# Nanobody design against a Pseudochrobactrum DUF7683 protein

The target was a DUF7683 domain-containing protein from Pseudochrobactrum, possibly a single domain of it.

Target sequence: MSGNVDYSAITWSVEIYEKDGDKFIKEYVIDKVSVSDIRRILNKNTYDSIFDTYFFDEEMANFFQNYIDEKIDLSKYDYFFGGYRK

Starting nanobody, numbered sequentially along the chain: QVQLVESGGGLVQTGDSLRLSCAASGRTKYTRVMGWFRQAPGKERELVAAIRFLDDSTYYADFAKGRFTISRDNAKNMLYLRMSSLKPEDTAVYYCAAKEFAAKDYSPEFFQYWGQGTQVTVSS

This is the structural model for those sequences.
């Protein structure tokens, strides 16, 4: 069954890099984001994997701004969303 | 998108050494981790080794420690796996994989790009 992943064990985070992906700035752990909201912003149904790495567009920036205390600035940085098990 | 092409597999004898290569092409500038996985018939795909691009730190499965070495040549977009002291249980298809996230979870479901695999067969 492709849908047997325990999403409660996943840490979601945003990795921030200088433009063009050269230098890591920081990781921002995204606390309390729901899997249903993640699927909505990524346009992924319940049968799709959401374990890819997702490069920010403006819609993702607007959504994740609700979880990140720093201003998201796509003109200065590259942002990537993903998950991992601790 | 990233394309990965493995080479260097073949038939060898117990105790031999072999070097696998993986050529990466396409949008490689966002690659954060590359790794080698293997899959023997009837078994699940398993991690062999991974290298994290941010700090060149490496991770090895227990069966690979002391026998296998992962390395890379960033200028050539190449990943390598040097395998020594090969045993029949190392017989598998070996896959190169990459992900664009630096987190240290090297489970196969978190890798976005995969090569076609290269067969390694170790005879006694």
């Amino acid at each position: 069954m492709s849908g047997n992943v325990d999403y409660s064990a996943i840490t979601w985070s945003v990795e921030i890099y200088e433009k063009d992906g050269d230098k890591f700035i920081k990781e921002y752990v995204i606390d309390k984001v729901s899997v249903s909201d993640i699927r909505r912003i990524l346009n992924k149904n319940t049968y799709d994997s959401i374990f890819d790495t997702y490069f920010f567009d403006e819609e993702m920036a607007n959504f994740f701004q609700n979880y990140i205390d720093e201003k998201i600035d796509l003109s200065k940085y590259d942002y990537f969303f993903g998950g991992y098990r601790k | 998108q990233v394309q990965l092409v493995e080479s260097g597999g073949g038939l060898v004898q117990t105790g031999d050494s072999l070097r696998l290569s993986c050529a990466a092409s396409g949008r490689t500038k966002y690659t954060r981790v590359m790794g080698w996985f293997r899959q023997a018939p009837g078994k699940e795909r398993e991690l062999v080794a991974a290298i994290r691009f941010l700090d060149d730190s490496t991770y090895y499965a227990d069966f690979a420690k002391g026998r296998f070495t992962i390395s890379r040549d960033n200028a050539k977009n190449m990943l390598y796996l040097r395998m020594s002291s090969l045993k029949p249980e190392d017989t598998a298809v070996y896959y190169c994989a990459a992900k664009e996230f630096a987190a240290k979870d090297y489970s196969p479901e978190f890798f976005q790009y995969w090569g076609q695999g290269t067969q390694v067969t170790v005879s006694s």

All structures and outcomes here were computed from models of the interface, not measured.

## 1. Candidate p.Arg32Thr/p.Gln112Tyr

This candidate underperformed the starting sequence in silico by a wide margin, with no reliable binding mode. Binder Arg32, in CDR1, had hydrogen-bonded to and packed against target Tyr17 and Gly21, while Gln112, in CDR3, had rested on target Asp52. Threonine is much shorter than arginine and tyrosine bulkier than glutamine, so either could have been responsible.

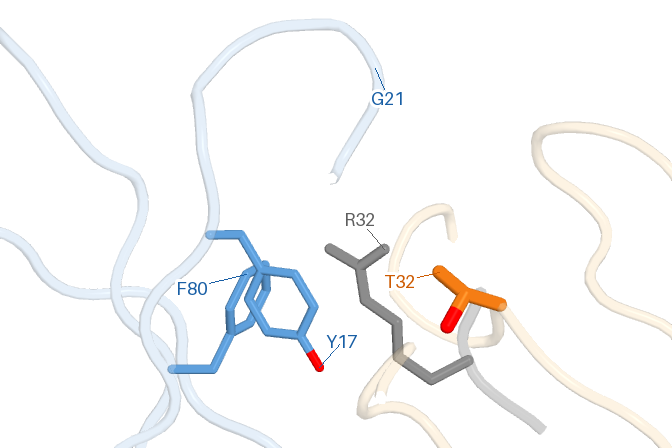
Binder p.Arg32Thr beside target Tyr17, Gly21 and Phe80, with the old side chain gray, the new one orange and target residues blue. Throughout, dashed lines are the polar contacts of just the one model drawn; the text goes by what most predictions agree on, which may be fewer bonds.

## 2. Candidate p.Lys29Arg

The mutation p.Lys29Arg came out ahead in the prediction and became the parent sequence. In CDR1, Lys29 had formed a salt bridge with target Asp20. Arg29 instead paired with Asp22 and hydrogen-bonded to the Lys19 backbone. Its branched, charged tip probably suited this acidic target loop well enough to offset the contacts that binder Tyr30 and Arg32 lost with target Gly21.

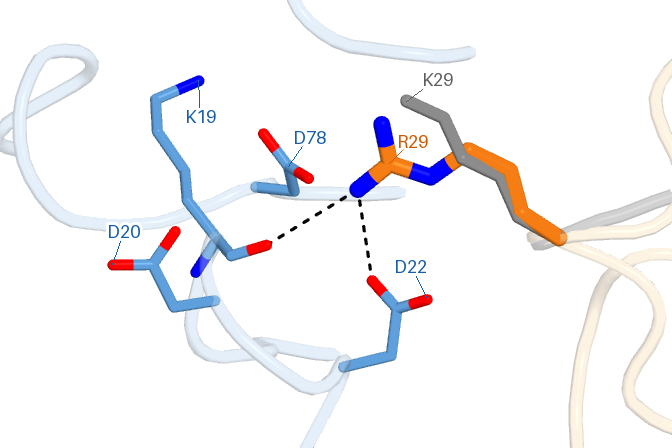
Binder p.Lys29Arg with target Lys19, Asp20, Asp22 and Asp78.

## 3. Candidate p.Asp105Glu/p.Ser107His

Together, these CDR3 mutations fell far behind the parent sequence in the prediction. Binder Asp105 had packed against target Tyr84 and hydrogen-bonded to the Arg85 backbone, while Ser107 only grazed Arg85. Both replacements were larger, but the complex was too uncertain to show what they did.

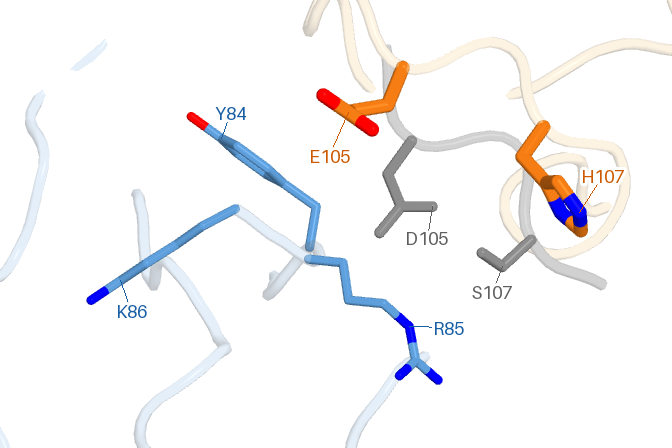
Binder p.Asp105Glu/p.Ser107His near target Tyr84, Arg85 and Lys86.

## 4. Candidate p.Tyr30Asn/p.Phe101Tyr

This pair heavily underperformed in silico and could not be placed confidently on the target. Binder Tyr30 had leaned on target Phe80, and Phe101, in CDR3, had nestled among target Glu15, Thr53, Phe80, Phe81 and Gly82. Removing the ring at 30 or adding a hydroxyl to the closely surrounded ring at 101 may have disturbed this packing.

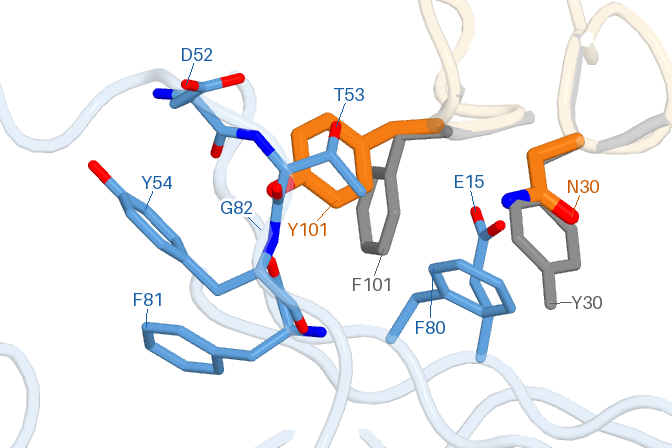
Binder p.Tyr30Asn/p.Phe101Tyr laid onto the earlier pose, near target Glu15, Thr53, Phe80 and Phe81.

## 5. Candidate p.Arg32Met/p.Asp105Tyr

The prediction put this candidate well behind the parent sequence, without a dependable pose. Binder Arg32 had lain against target Tyr17, and methionine lacks the flat, charged group that can stack on such a ring. Tyrosine at 105 replaced a small acid beside target Tyr84 and Arg85. The two effects could not be separated.

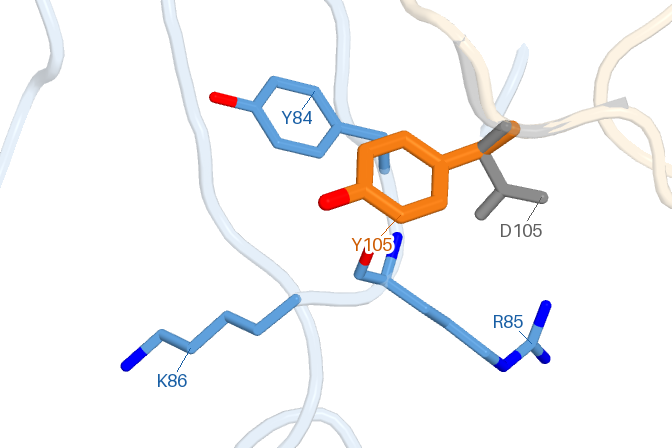
Binder p.Asp105Tyr laid onto the earlier pose, with target Tyr84, Arg85 and Lys86.

## 6. Candidate p.Asp105Glu

On its own, p.Asp105Glu underperformed badly in silico and gave no trustworthy complex. Glutamate keeps the charge of aspartate and adds just one methylene group. The original contacts, with target Tyr84 and the Arg85 backbone, did not explain so large a drop.

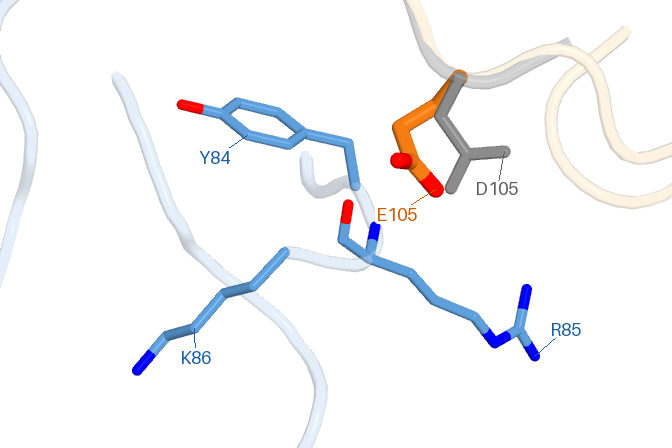
Binder p.Asp105Glu laid onto the earlier pose, beside target Tyr84, Arg85 and Lys86.

## 7. Candidate p.Ser107His

The single mutation p.Ser107His came out far behind in the prediction, leaving the binder's placement unresolved. Serine had only brushed target Arg85, so there was little direct contact to lose, and the cause remained unclear.

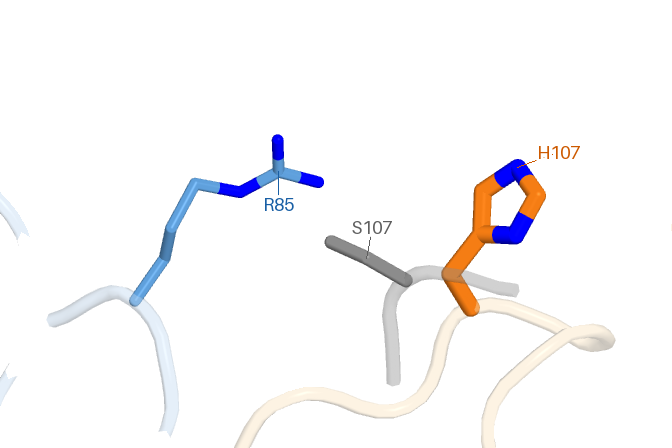
Binder p.Ser107His next to target Arg85.

## 8. Candidate p.Tyr30Phe/p.Phe101His

In silico, this pair greatly underperformed the parent sequence, and no convincing pose emerged. Both binder positions kept a ring where they had met target Phe80. However, position 30 lost its hydroxyl, and histidine at 101 was smaller and more polar, plausibly a poor match for target Phe80 and Phe81. Neither mutation was tested alone.

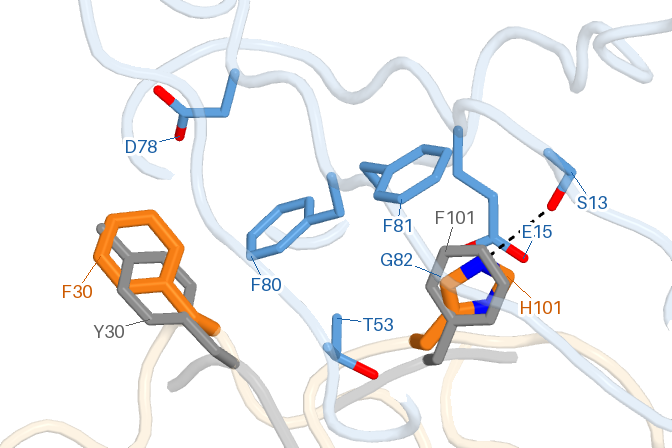
Binder p.Tyr30Phe/p.Phe101His among target Glu15, Thr53, Phe80, Phe81 and Gly82.

## 9. Candidate p.Arg32Val

Valine at binder position 32 left the candidate far behind in the prediction, with no reliable pose. Short and uncharged, it probably could not reproduce arginine's packing on target Tyr17. This single mutation suggested that losing Arg32 could also have sufficed to undo the threonine and methionine candidates.

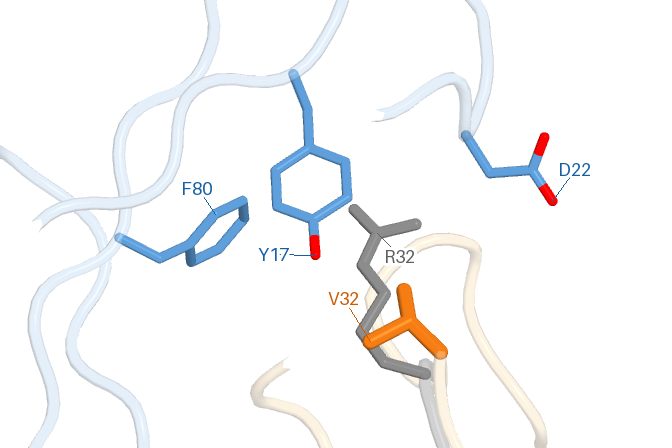
Binder p.Arg32Val with target Tyr17, Asp22 and Phe80.

## 10. Candidate p.Glu109Asp/p.Gln112His

These CDR3 mutations underperformed sharply in silico, and the modelled complex was uncertain. Binder Glu109 had packed against target Phe51 and formed a salt bridge with Arg85, while Gln112 had hydrogen-bonded to target Asp52 and Thr53. Aspartate may have offered Phe51 too little surface, or histidine may have missed glutamine's hydrogen bonds.

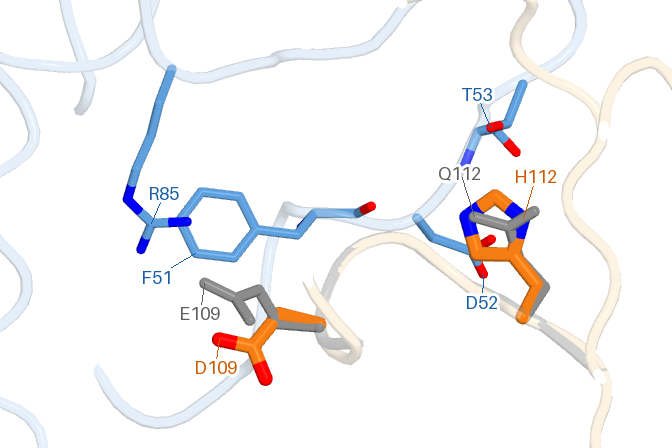
Binder p.Glu109Asp/p.Gln112His laid onto the earlier pose, with target Phe51, Asp52, Thr53 and Arg85.

## 11. Candidate p.Ala102Ser/p.Asp105Glu

This combination outperformed the parent sequence in silico and replaced it. In CDR3, Ser102 kept alanine's backbone hydrogen bond to target Glu15 and added a hydrogen bond to Tyr17. Glu105 retained aspartate's contacts with target Tyr84 and the Arg85 backbone and gained a salt bridge with Arg85. Binder Gln112 lost its hydrogen bond to target Asp52 but engaged Thr53 more closely.

Because p.Asp105Glu alone had fallen far behind the same parent sequence, Ser102 made the difference between those candidates, perhaps by steadying the loop. Whether serine would have helped without Glu105 was not tested.

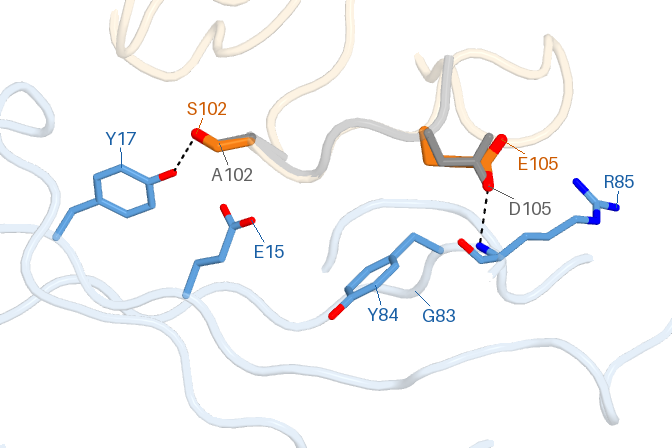
Binder p.Ala102Ser/p.Asp105Glu with target Glu15, Tyr17, Tyr84 and Arg85.

## 12. Candidate p.Ala103Ser

With p.Ala103Ser, the design came out far behind in the prediction. This CDR3 residue still packed against target Tyr84, but its backbone hydrogen bond to Glu15 disappeared, as did the bond from binder Gln112 to the target Thr53 backbone. The added hydroxyl may have nudged the loop out of position.

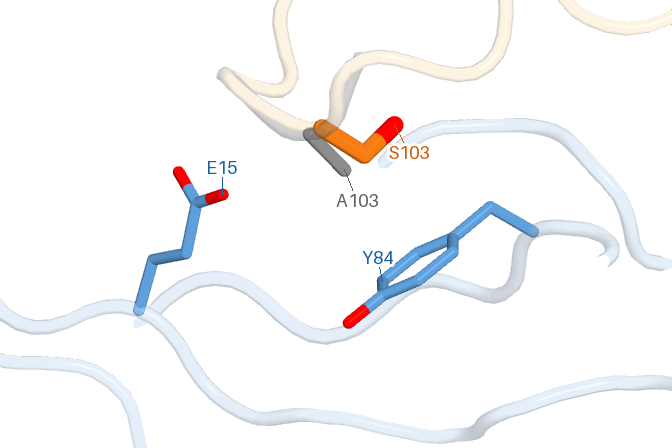
Binder p.Ala103Ser with target Glu15 and Tyr84.

## 13. Candidate p.Arg29Pro/p.Phe110Gly

This candidate severely underperformed in silico and had no credible pose. In this model of the parent sequence, binder Arg29 only skimmed target Gly21, whereas Phe110, in CDR3, packed against target Phe51, Gly83, Tyr84 and Arg85. Glycine removed that ring entirely, although proline's lack of charge and constrained backbone could also have contributed.

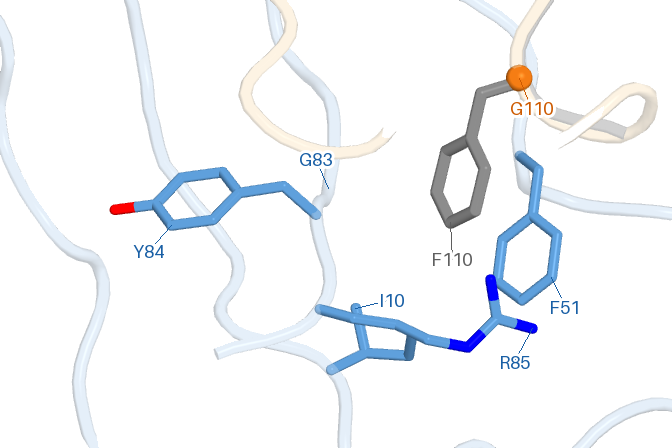
Binder p.Phe110Gly laid onto the earlier pose, near target Phe51, Gly83, Tyr84 and Arg85.

## 14. Candidate p.Ser102Tyr/p.Glu105Trp

These two aromatic mutations ended far behind the parent sequence in the prediction, with the binding mode undetermined. Binder Ser102 had hydrogen-bonded to target Glu15 and Tyr17, and Glu105 had paired with target Arg85. The large rings may have crowded the target's strands, and tryptophan could not form the salt bridge.

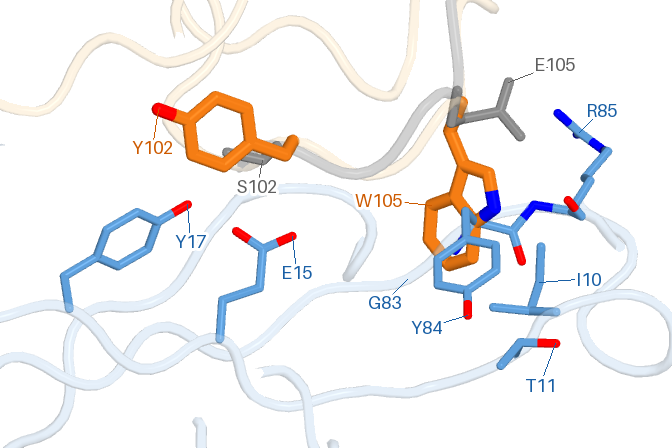
Binder p.Ser102Tyr/p.Glu105Trp laid onto the earlier pose, with target Glu15, Tyr17, Tyr84 and Arg85.

## 15. Candidate p.Phe110Val

Valine at binder position 110 underperformed by a large margin in silico, yielding no dependable complex. Though hydrophobic, it was probably too small to span target Phe51 and the strand from Gly83 to Arg85 as phenylalanine had. Together with the glycine candidate, this pointed to a need for a broad side chain here.

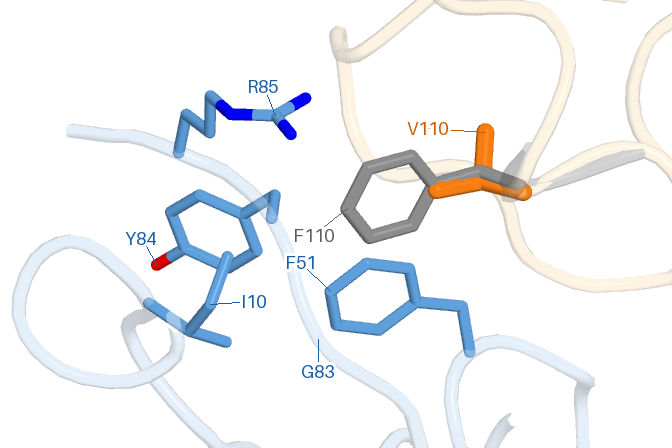
Binder p.Phe110Val laid onto the earlier pose, near target Phe51, Gly83, Tyr84 and Arg85.

## 16. Candidate p.Ser107His/p.Glu109Trp

The prediction placed this pair ahead, and it became the parent sequence. Binder His107 packed against target Arg85, which serine had scarcely reached. Trp109 gave up glutamate's salt bridge with Arg85 but kept the contact with target Phe51, where its broad ring plausibly fitted better. Histidine alone had fared poorly in an earlier parent sequence and tryptophan was never tested alone, so neither could take sole credit.

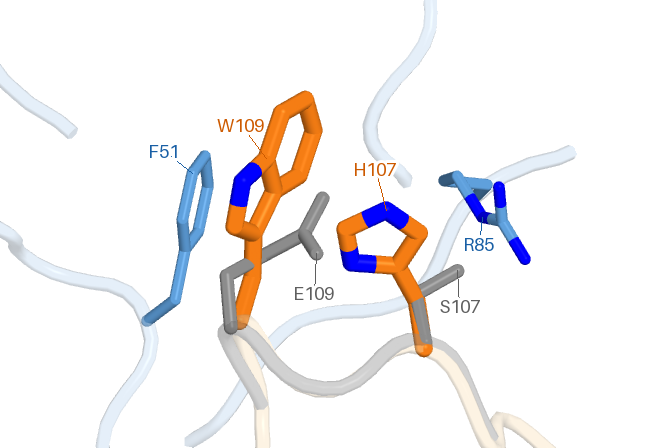
Binder p.Ser107His/p.Glu109Trp with target Phe51 and Arg85.

## 17. Candidate p.Tyr30Asn

Tested alone, p.Tyr30Asn came out far behind in the prediction. Binder Tyr30 had packed against both target Phe55 and Phe80, but asparagine reached only Phe80. Elsewhere, binder Phe101 lost contact with target Ser13, and Trp109 picked up target Met1. A small polar amide was probably a poor substitute for a ring on this aromatic patch.

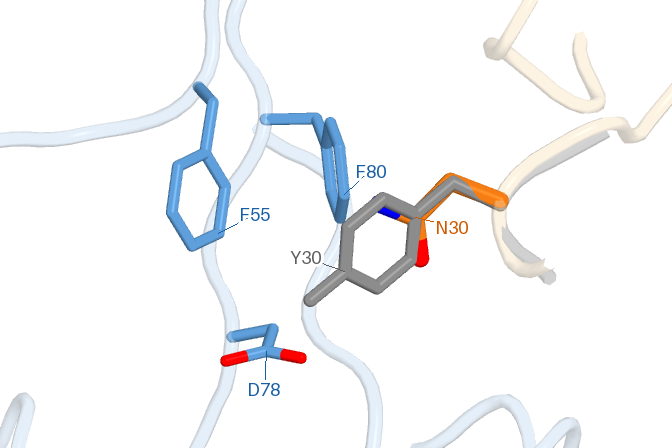
Binder p.Tyr30Asn with target Phe55, Asp78 and Phe80.

## Final design and what the predictions favored

Candidate 16 was the best overall, carrying p.Lys29Arg/p.Ala102Ser/p.Asp105Glu/p.Ser107His/p.Glu109Trp. It far outperformed the starting nanobody in silico, with a confidently predicted interface.

Final sequence: QVQLVESGGGLVQTGDSLRLSCAASGRTRYTRVMGWFRQAPGKERELVAAIRFLDDSTYYADFAKGRFTISRDNAKNMLYLRMSSLKPEDTAVYYCAAKEFSAKEYHPWFFQYWGQGTQVTVSS

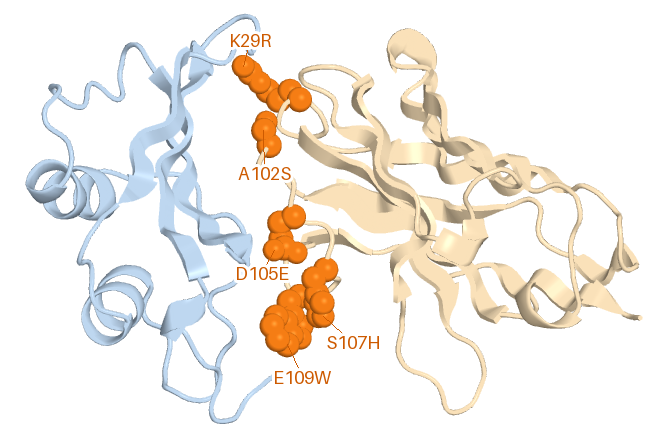
The final complex, with the target pale blue, the binder pale orange and side chains that differ from the start as orange spheres.

The predictions favored an aromatic core on the binder: Phe101 against target Phe80, Phe81 and their neighbors, Phe110 across target Phe51 and Gly83 to Arg85, and Tyr30 on target Phe55 and Phe80. Around it, they favored arginine at 29 for the acidic loop bearing target Asp22, and arginine at 32 against target Tyr17.

In CDR3, small side chains suited binder positions 102 and 103, whose backbones bonded to target Glu15, with serine at 102 also reaching Tyr17. Glu105 and His107 at target Arg85 were favored only in combination, alongside Ser102 and Trp109 respectively, with the tryptophan on target Phe51. Gln112 supplied hydrogen bonds to target Thr53.

The clearest changes to avoid, as predicted, were shrinking binder Tyr30, Arg32 or Phe110 and adding a hydroxyl at 103. Replacing Phe101 or Gln112, or placing large rings at 102 or 105, was also disfavored, though only in paired mutations.